The site on this DUF2384 domain-containing protein posed a problem of mixed chemistry. Arginines sat among acidic and polar residues in and around a short loop between helices, with a hydrophobic patch close by. A binder had to accommodate charges of both signs, replace the water around polar groups and cover nonpolar surface. All structures and binding outcomes below came from computation, and none was measured.

Target sequence: MNKVREGLSFDEFHAMQEIPGVTEEKMGALLGMSRATLHRRKNTGFLDRAESDRLVRYARVFRTVRDFHRNQETAARWLNSPEMAFNYENPLDYADTEIGAREVEALIWRIENGVPN

Starting antibody Fv: VH: EVQLQESGPSLVKPSQTLSLTCSVTGDSVSSGYWSWIRKFPGNKLEYMGYIEYKGDTYYHPSLKSRISITRDTSKNQYYLQLNSVTTEDTATYYCARTNLDYWGQGTSVTVSS VL: DIVLTQSPATLSVTPGDSVSLSCRASQSVKDNLHWYQQKSHESPRLLIKYASTRESGIPSRFSGSGSGTDFTLSINSVETEDFGMYFCQQSYTDPETFGGGTKLEIK

Folding the sequences together gives this model.
């Protein structure tokens, strides 16, 4: 019926926006949206396929980071702070490619397993 | 298998310092977050603070002036120090791993003259 | 601090009954609400994380629901080993806080 569409819902966009604690505009930009596109997606209630694929990647990273940190506020702070392992780029910005996203997840894994960088 | 065990005195006099040890096996105290929680008489739980993988700490604001959490990675232990205790610090003290998914058995501490 | 208010304080039931325990937050914690069981002389045991996700090894009779400020732990067909204390805990923001608990006891 109408419950499952090709693209993810805008409610899912908002759920993932909350973990890094960023504005709608910032989250939209991370998904490749202009301001005009963001406005249209809010009105239609659904993302397109490319935006949805990016959201799934961010969702994977954000949940991994949130599960590692003590609470959502600490996870958000970490995502938005310079990280030495990423040449002082924020992990949030570093995860804008699939390779970068995997490297963020790998850093968490290495910390959890006591493996030096 | 991950195991946590608290150790330390069961009786401390008012104004003294409470010092507890958490001994960890099956995981590293340098990987993740390592917490102290206490349970007061009457079943009230309080999250006291943690030491995390980089060695940085967080402390509950009400305790910040009296609490210290440290670790010794060579012994795979982490520690709670609570200064200037009063009878209101009487509680069962627990150490716990990152997601509070694994807890020590707890150690009962009474603050009394 | 975010206050978590659990109700009822005590719930007396017969094994086989189904029950619901309430946790209400003083402000939204989104889905960052977790449930613990503590039996006499034992440490707390994580049951449900992120409002509705059952921890590995927890029986399917335990389920969680809710978001924002209102959360429920449900136990379908209470068993004798389920009696004890139940606490909710929020991990949305510091300081992390626990509810006052609900005691589940045999009638």
């Amino acid at each position: 019926m109408n419950k499952v569409r090709e693209g993810l819902s805008f409610d899912e966009f908002h759920a993932m926006q909350e973990i890094p604690g960023v504005t709608e505009e910032k989250m939209g930009a991370l998904l490749g949206m202009s301001r005009a596109t963001l406005h249209r997606r809010k009105n239609t209630g659904f993302l397109d396929r490319a935006e949805s694929d990016r959201l799934v990647r961010y969702a994977r990273v954000f949940r991994t980071v949130r599960d590692f940190h003590r609470n959502q506020e600490t996870a958000a702070r970490w995502l938005n702070s310079p990280e030495m392992a990423f040449n002082y780029e924020n992990p949030l910005d570093y995860a804008d490619t699939e390779i970068g996203a995997r490297e963020v997840e790998a850093l968490i894994w290495r910390i959890e397993n006591g493996v030096p960088n | 298998e991950v195991q946590l065990q608290e150790s330390g005195p069961s009786l401390v006099k008012p104004s003294q310092t409470l010092s507890l040890t958490c001994s960890v096996t099956g995981d590293s105290v340098s990987s993740g977050y390592w917490s102290w929680i206490r349970k007061f008489p009457g079943n009230k739980l309080e999250y006291m603070g943690y030491i995390e993988y980089k060695g940085d700490t967080y402390y509950h604001p009400s305790l910040k002036s009296r609490i210290s959490i440290t670790r010794d990675t060579s012994k795979n232990q982490y520690y709670l120090q609570l200064n200037s205790v009063t009878t209101e610090d009487t509680a069962t003290y627990y150490c716990a791993r990152t997601n509070l998914d694994y807890w020590g058995q707890g150690t009962s501490v009474t603050v009394s003259s | 601090d975010i206050v978590l208010t659990q109700s009822p304080a005590t719930l007396s039931v017969t094994p086989g009954d189904s029950v619901s325990l309430s946790c209400r937050a003083s402000q939204s914690v989104k889905d960052n609400l977790h449930w613990y069981q503590q039996k006499s002389h034992e440490s707390p045991r994580l049951l449900i994380k992120y409002a509705s996700t059952r921890e590995s090894g927890i029986p399917s009779r335990f389920s969680g629901s809710g978001s924002g400020t209102d959360f429920t732990l449900s136990i379908n067909s209470v068993e004798t080993e389920d009696f004890g204390m139940y606490f909710c805990q929020q991990s949305y923001t510091d300081p992390e806080t626990f509810g006052g608990g609900t005691k589940l006891e045999i009638k």

Binder residues carry H: for the heavy chain or L: for the light chain, and target residues have no prefix. Numbering is sequential along each chain. Each candidate was made from the template, the best design at that point.

In the starting model, both chains met around the target's R70. The heavy chain also reached F68, I111 and E112, while the light chain contacted E18, R66, D67 and the stretch from N71 to E73.

## Candidate 1

H:Y50->L/L:N32->D/L:T93->G/L:D94->S was predicted to destabilize the complex greatly. In the template, H:Y50 had rested against R70, and the three light-chain residues had hydrogen-bonded along N71, Q72 and E73. The candidate could not be placed reliably on the target, so its contacts were unknown and no one mutation could be blamed.

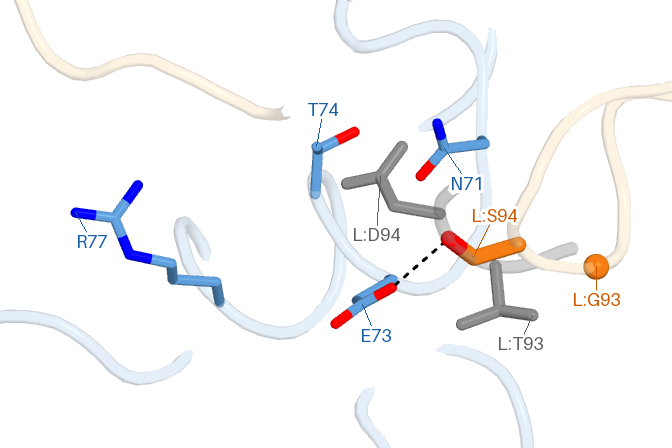
L:D94->S and L:T93->G near N71 and E73, with old side chains in gray, new ones in orange and target residues in blue. Each close-up shows one of several predicted models, with close polar atoms joined by dashes; the discussion ignores those that don't recur across predictions.

## Candidate 2

For H:D27->L/H:S31->Y/H:T98->E/L:N32->E, the prediction was a less stable complex. The binder shifted, bringing H:L27 against N113 and H:Y31 against I111, while L:E32 stayed on Q72. Hydrogen bonds from H:S31 to the E112 backbone and from the H:T98 backbone to R70 disappeared, and H:Y53 left F68 and I111. New hydrogen bonds elsewhere apparently did not repay these losses.

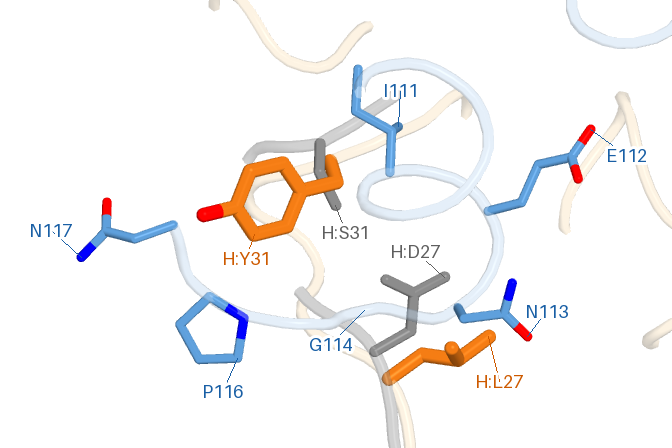
H:S31->Y and H:D27->L near I111, E112 and N113, with the old binder laid onto the new pose.

## Candidate 3

H:G32->R/H:N99->K was predicted to stabilize the complex, and it became the template. In CDR-H1, the glycine had only grazed F68 and I111, whereas H:R32 lay against E112 and hydrogen-bonded to its backbone. In CDR-H3, the asparagine's bond to the D67 backbone gave way to bonds from H:K99 to the backbone of R66, H69 and R70.

A lysine's long, positively charged side chain suits the carbonyl oxygens exposed where a helix ends, which may have outweighed the nearby like charge of R70. The share of the gain due to each mutation was not resolved.

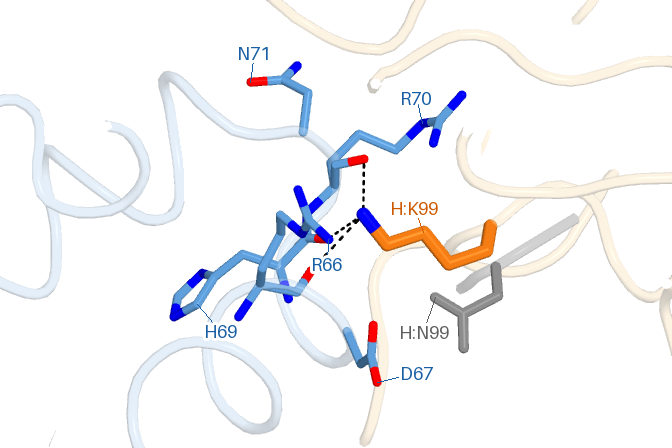
H:N99->K beside R66, D67, H69 and R70.

## Candidate 4

The single mutation L:Y50->L was predicted to destabilize the complex. This CDR-L2 residue lay against R66 both as tyrosine and as leucine, so the contacts alone did not explain the loss. A flat aromatic ring can interact favorably with arginine's charged group, and a branched aliphatic chain was plausibly a poorer partner.

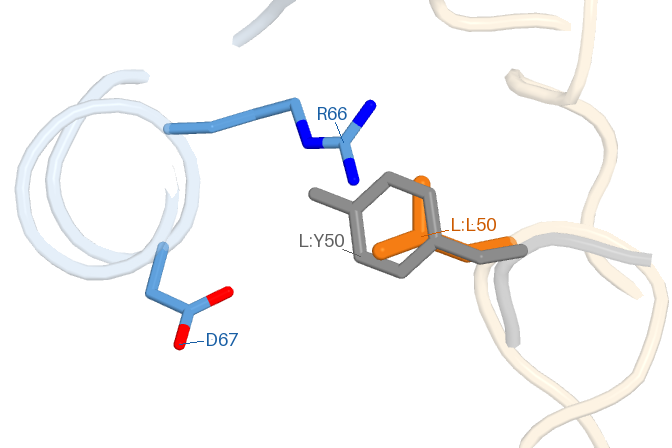
L:Y50->L beside R66 and D67.

## Candidate 5

At the same position, L:Y50->A brought a large predicted destabilization. Alanine lost the packing against R66 and held no lasting contact with the target. Together with the leucine result, this suggested that reaching R66 was worth something, and reaching it with tyrosine's ring was worth more.

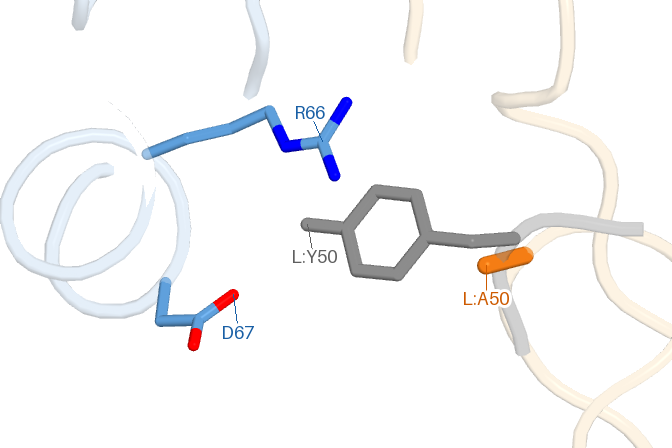
L:Y50->A with R66 and D67.

## Candidate 6

L:Y92->L was predicted to stabilize the complex and was carried forward. Like the tyrosine, this CDR-L3 leucine lay against Q72 and kept a backbone-to-backbone hydrogen bond with E73. Elsewhere, H:Y33 regained a contact with F68 that had lapsed in candidate 3. The unchanged local contacts offered no clear cause, though the smaller side chain may have fitted more easily.

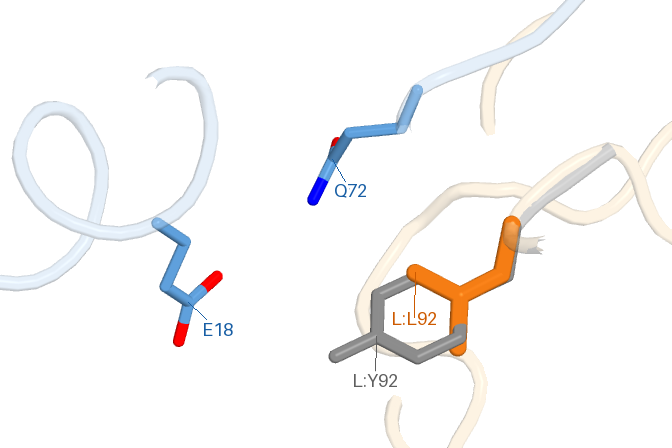
L:Y92->L near E18 and Q72.

## Candidate 7

H:S31->G/H:S35->G/H:Y50->F/L:D31->E strongly destabilized the modelled complex. H:F50 still met R70, and L:E31 kept the salt bridge to R66. However, H:G31 gave up the serine's packing against E112 and its bond to the I111 backbone, and H:G35 lost a marginal contact with R70. Interactions of H:Y47, H:K99 and H:L100 with R70 also fell away. The flexible glycines may have loosened this region, but neither was tested alone.

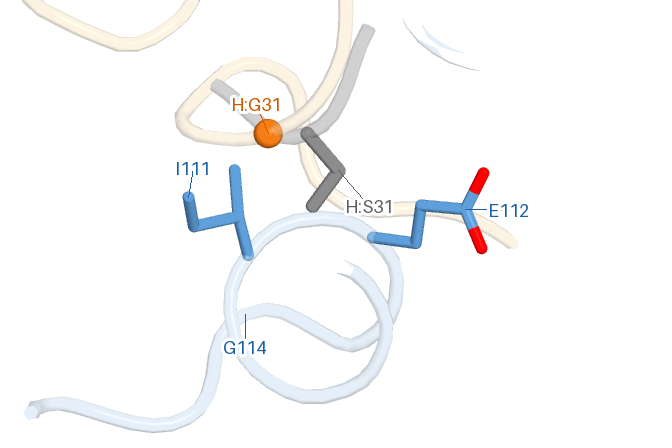
H:S31->G beside I111, E112 and G114.

## Candidate 8

A large destabilization was predicted for H:S35->A/H:K99->L. Leucine's side chain cannot donate hydrogen bonds, and the lysine's bonds to the backbone of R66, H69 and R70 were replaced by glancing contact with D67 and R70. H:A35 lost only a faint contact with R70. Removal of the lysine therefore seemed the likelier cause, although a structural role for H:S35 remained possible.

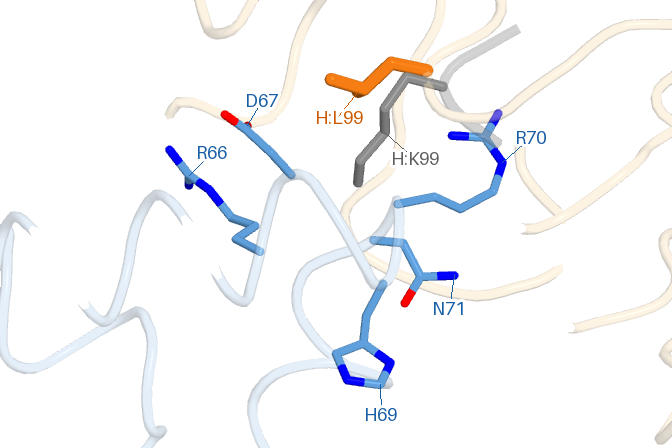
H:K99->L beside R66, D67, H69 and R70.

## Candidate 9

H:L100->I left predicted stability about the same, and the template was retained. Both isomers packed against R70 from CDR-H3, suggesting that either hydrophobic shape served. Elsewhere, L:Y50 gained a hydrogen bond to D67 while H:S31 lost its bond to the I111 backbone.

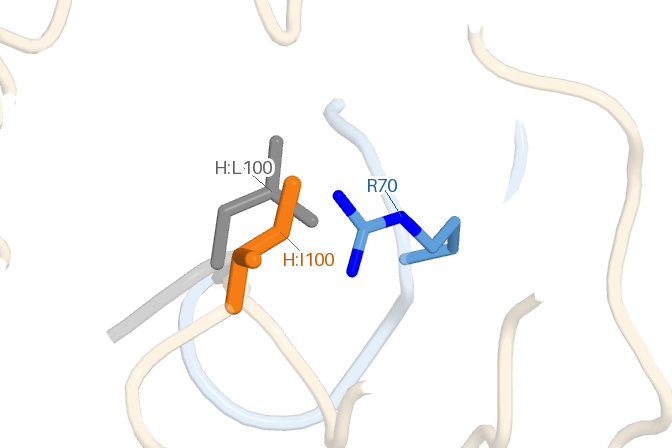
H:L100->I next to R70.

## Candidate 10

L:Q89->A was predicted neither to stabilize nor to destabilize the complex appreciably, and it was not kept. The CDR-L3 glutamine had only brushed R70, so alanine's lack of a persistent contact probably cost little. The same distant hydrogen bonds were exchanged as in candidate 9.

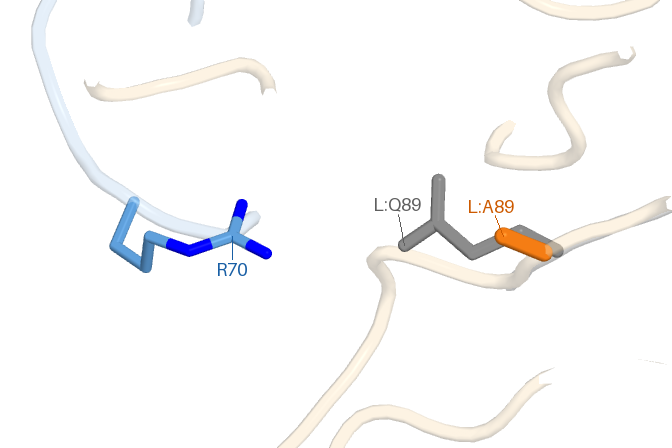
L:Q89->A near R70.

## Candidate 11

With H:S31->N/H:Y33->F/L:K30->S/L:E96->D, the complex was predicted to be more stable, and all four mutations entered the template. H:N31 packed against both I111 and E112, and its hydrogen bond went to the backbone of E112 instead of I111. H:F33 gave up the hydrogen bond to H69 but kept its ring against F68, H69 and R70.

L:S30 hydrogen-bonded to E18, where the lysine had packed. The shorter L:D96 preserved the salt bridge with R70 while dropping the contacts with N71. Better-matched side-chain lengths may have helped, but no mutation could be credited individually.

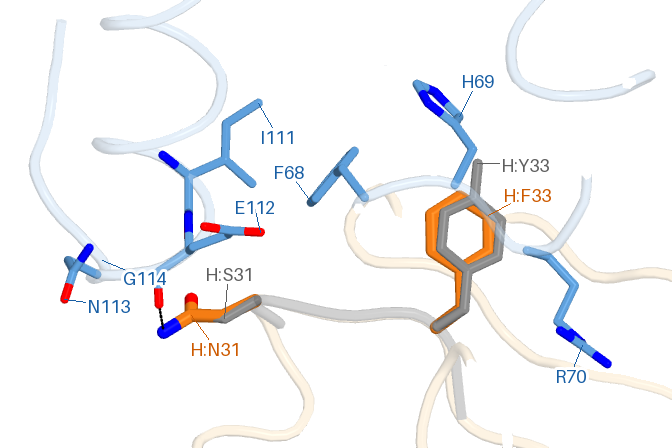
H:S31->N and H:Y33->F with F68, H69, R70, I111 and E112.

## Candidate 12

H:Y50->V/H:Y53->F/L:D31->A/L:D96->V was predicted to destabilize the complex severely. No dependable binding geometry emerged. The mutations removed the carboxylates that had paired with R66 and R70, the ring of H:Y50 beside R70, and the hydroxyl of H:Y53, which had covered F68 and I111. Leaving the arginines without acidic partners was a plausible cause, though not an isolated one.

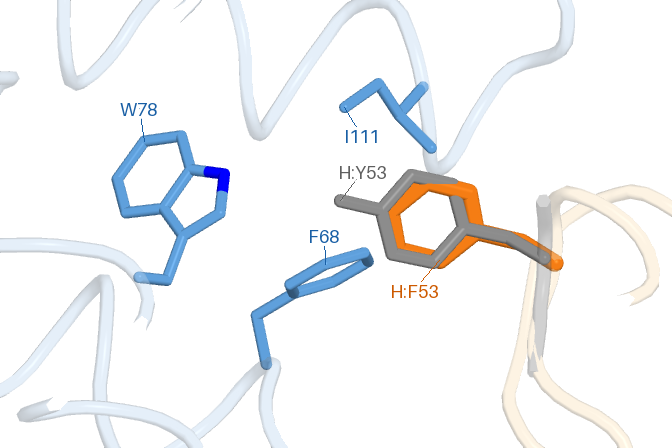
H:Y53->F near F68, W78 and I111, with the candidate laid onto the template's pose.

## Candidate 13

Predicted stability was essentially unchanged by H:N31->F/H:F33->S, so the template stood. H:S33 lost the ring's packing against F68, H69 and R70. H:F31 gave up the bond to the E112 backbone but spread over E112, N113 and G114, while H:R32 gained a salt bridge with E112 and L:D96 a hydrogen bond to N71. Gains and losses may have cancelled.

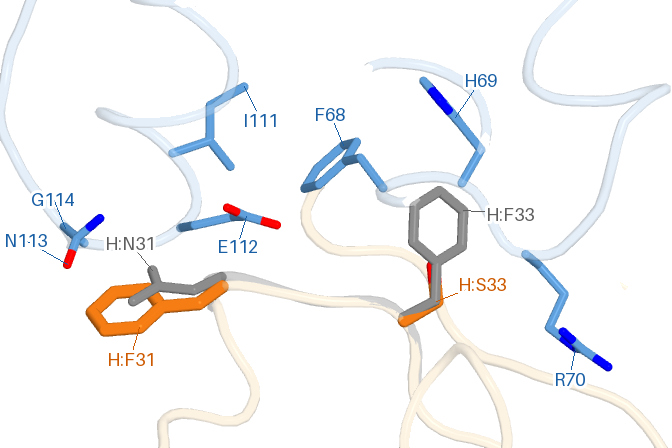
H:N31->F and H:F33->S with F68 to R70 and I111 to G114.

## Candidate 14

H:T98->S/H:K99->N was predicted to destabilize the complex sharply. The backbone hydrogen bond from H:T98 to R70 vanished, and the shorter H:N99 made none of the lysine's bonds to the target backbone. H:R32, H:L100 and L:N32 also lost contacts. As in candidate 8, the result pointed toward the lysine, but the accompanying mutation could have contributed.

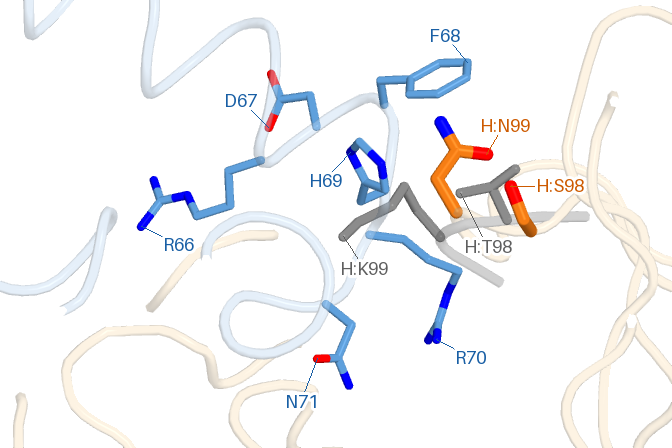
H:K99->N and H:T98->S beside the stretch from R66 to N71.

## Candidate 15

For H:T98->S/L:S30->H/L:Y50->F/L:D96->E, the computed complex was far less stable. The antibody adopted a different pose, with L:H30 against M84, L:E96 against P116, H:S98 skimming N113 to V115 and L:F50 holding no consistent contact. These positions had previously engaged E18, R66, D67 and R70. With the whole binder displaced, the new contacts said little about any single mutation.

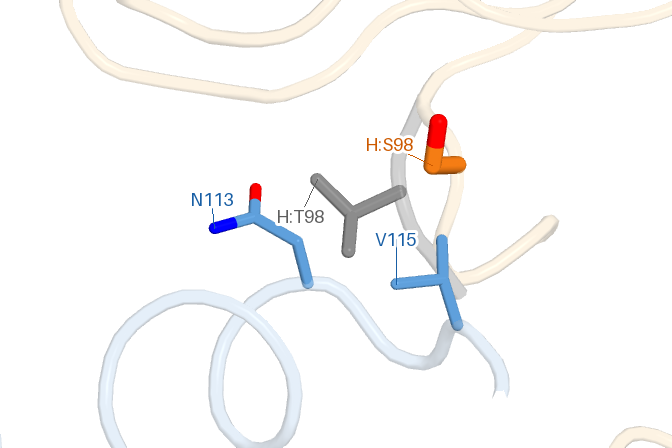
H:T98->S near N113 and V115, with the old binder laid onto the new pose.

## Candidate 16

H:N31->H/H:R32->M/H:T98->S/L:D94->Y was predicted to destabilize the complex by a wide margin. H:H31 and H:M32 still packed against the target but no longer bonded to the E112 backbone. H:S98 lost the bond to R70, and L:Y94 removed a like charge near E73 at the price of the bond to N71. H:K54 and H:K99 gained salt bridges with E83 and E112, respectively, yet H:F33, H:Y47 and H:Y50 all lost interactions with R70, which probably mattered more.

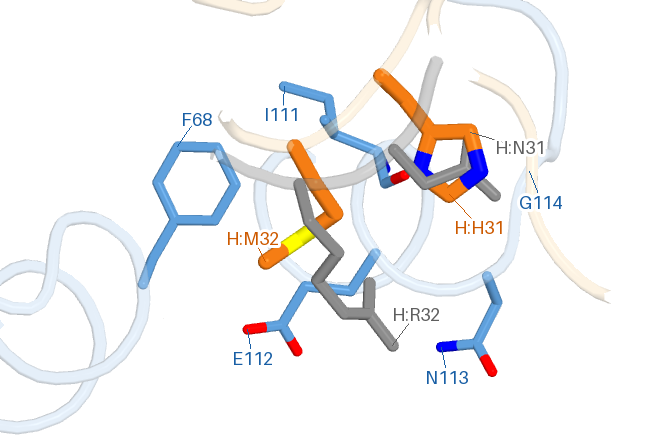
H:N31->H and H:R32->M near F68, I111, E112 and G114.

## Candidate 17

A steep loss of stability was predicted for L:N32->D/L:D96->E. L:D32 traded hydrogen bonds to R66 and Q72 for a salt bridge with R66, while L:E96 kept its salt bridge with R70 and regained contact with N71. These contacts did not readily explain so large a loss. Every candidate with an acid in place of L:N32 had fared worse, always alongside other mutations, so the cost of burying another charge next to L:D31 was one possibility.

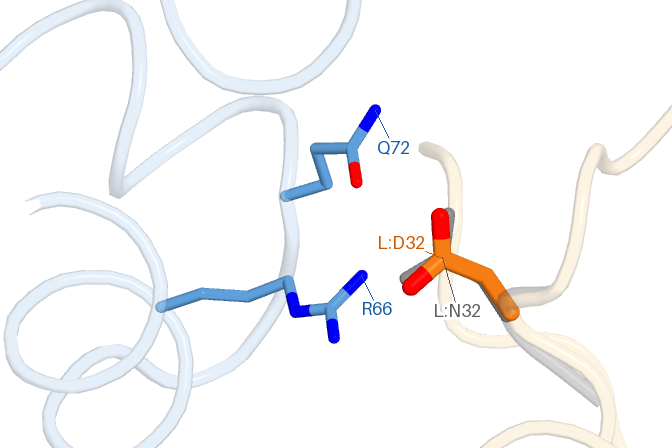
L:N32->D with R66 and Q72.

## Candidate 18

H:Y53->H alone was predicted to destabilize the complex greatly. The CDR-H2 tyrosine had covered F68 and I111, and with histidine the binder found no trustworthy placement. A smaller, more polar ring presumably matched this hydrophobic patch poorly.

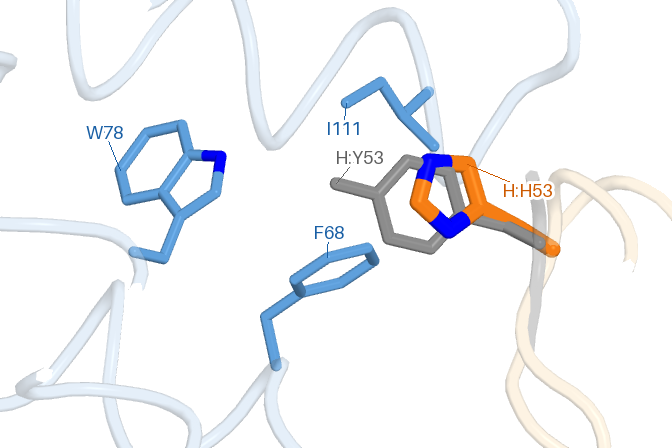
H:Y53->H near F68, W78 and I111, with the candidate laid onto the template's pose.

## The resulting design

Candidate 11 was the best overall, with a confidently modelled interface and a complex predicted to be far more stable than the starting one. It carried H:S31->N/H:G32->R/H:Y33->F/H:N99->K/L:K30->S/L:Y92->L/L:E96->D.

Final sequences: VH: EVQLQESGPSLVKPSQTLSLTCSVTGDSVSNRFWSWIRKFPGNKLEYMGYIEYKGDTYYHPSLKSRISITRDTSKNQYYLQLNSVTTEDTATYYCARTKLDYWGQGTSVTVSS VL: DIVLTQSPATLSVTPGDSVSLSCRASQSVSDNLHWYQQKSHESPRLLIKYASTRESGIPSRFSGSGSGTDFTLSINSVETEDFGMYFCQQSLTDPDTFGGGTKLEIK

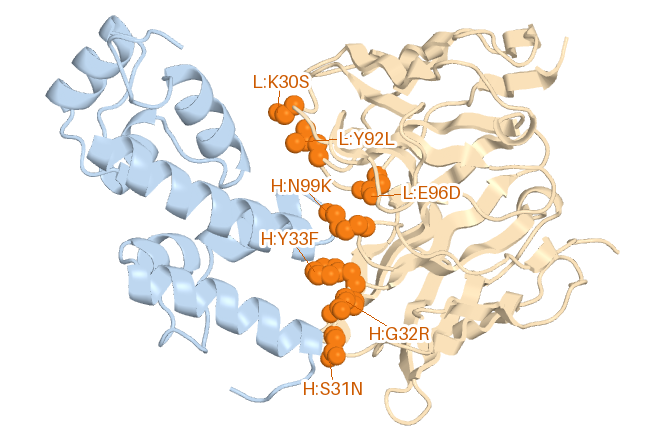
The whole final complex, with the target in pale blue, the binder in pale orange and side chains that differ from the start as orange spheres.

## What the predictions favored

The predictions favored a binder that surrounded R70, with rings at H:Y47 and H:Y50, an aliphatic side chain at H:L100, the backbone of H:T98 and a carboxylate at L:D96. They also favored long hydrogen-bond donors that reached the target's backbone, namely H:K99 at R66, H69 and R70, and H:R32 at E112. Most of these preferences were inferred from mutations made in groups.

Single mutations gave the firmest evidence. Tyrosine was preferred to histidine at H:Y53, over F68 and I111, and to leucine or alanine at L:Y50, against R66, where L:D31 supplied the countercharge. Leucine was preferred to tyrosine at L:L92, beside Q72. H:L100 tolerated isoleucine, L:Q89 tolerated alanine, and the ring of H:F33 could be given up when H:N31 became phenylalanine.

The changes to avoid were those that shrank H:Y53 or L:Y50 and, less certainly, those that replaced H:T98 or H:K99, made L:N32 acidic or stripped the arginines of their acidic partners. Added salt bridges did not by themselves bring better predicted binding, and the favored designs kept both the packing around R70 and the hydrogen bonds to the target's backbone.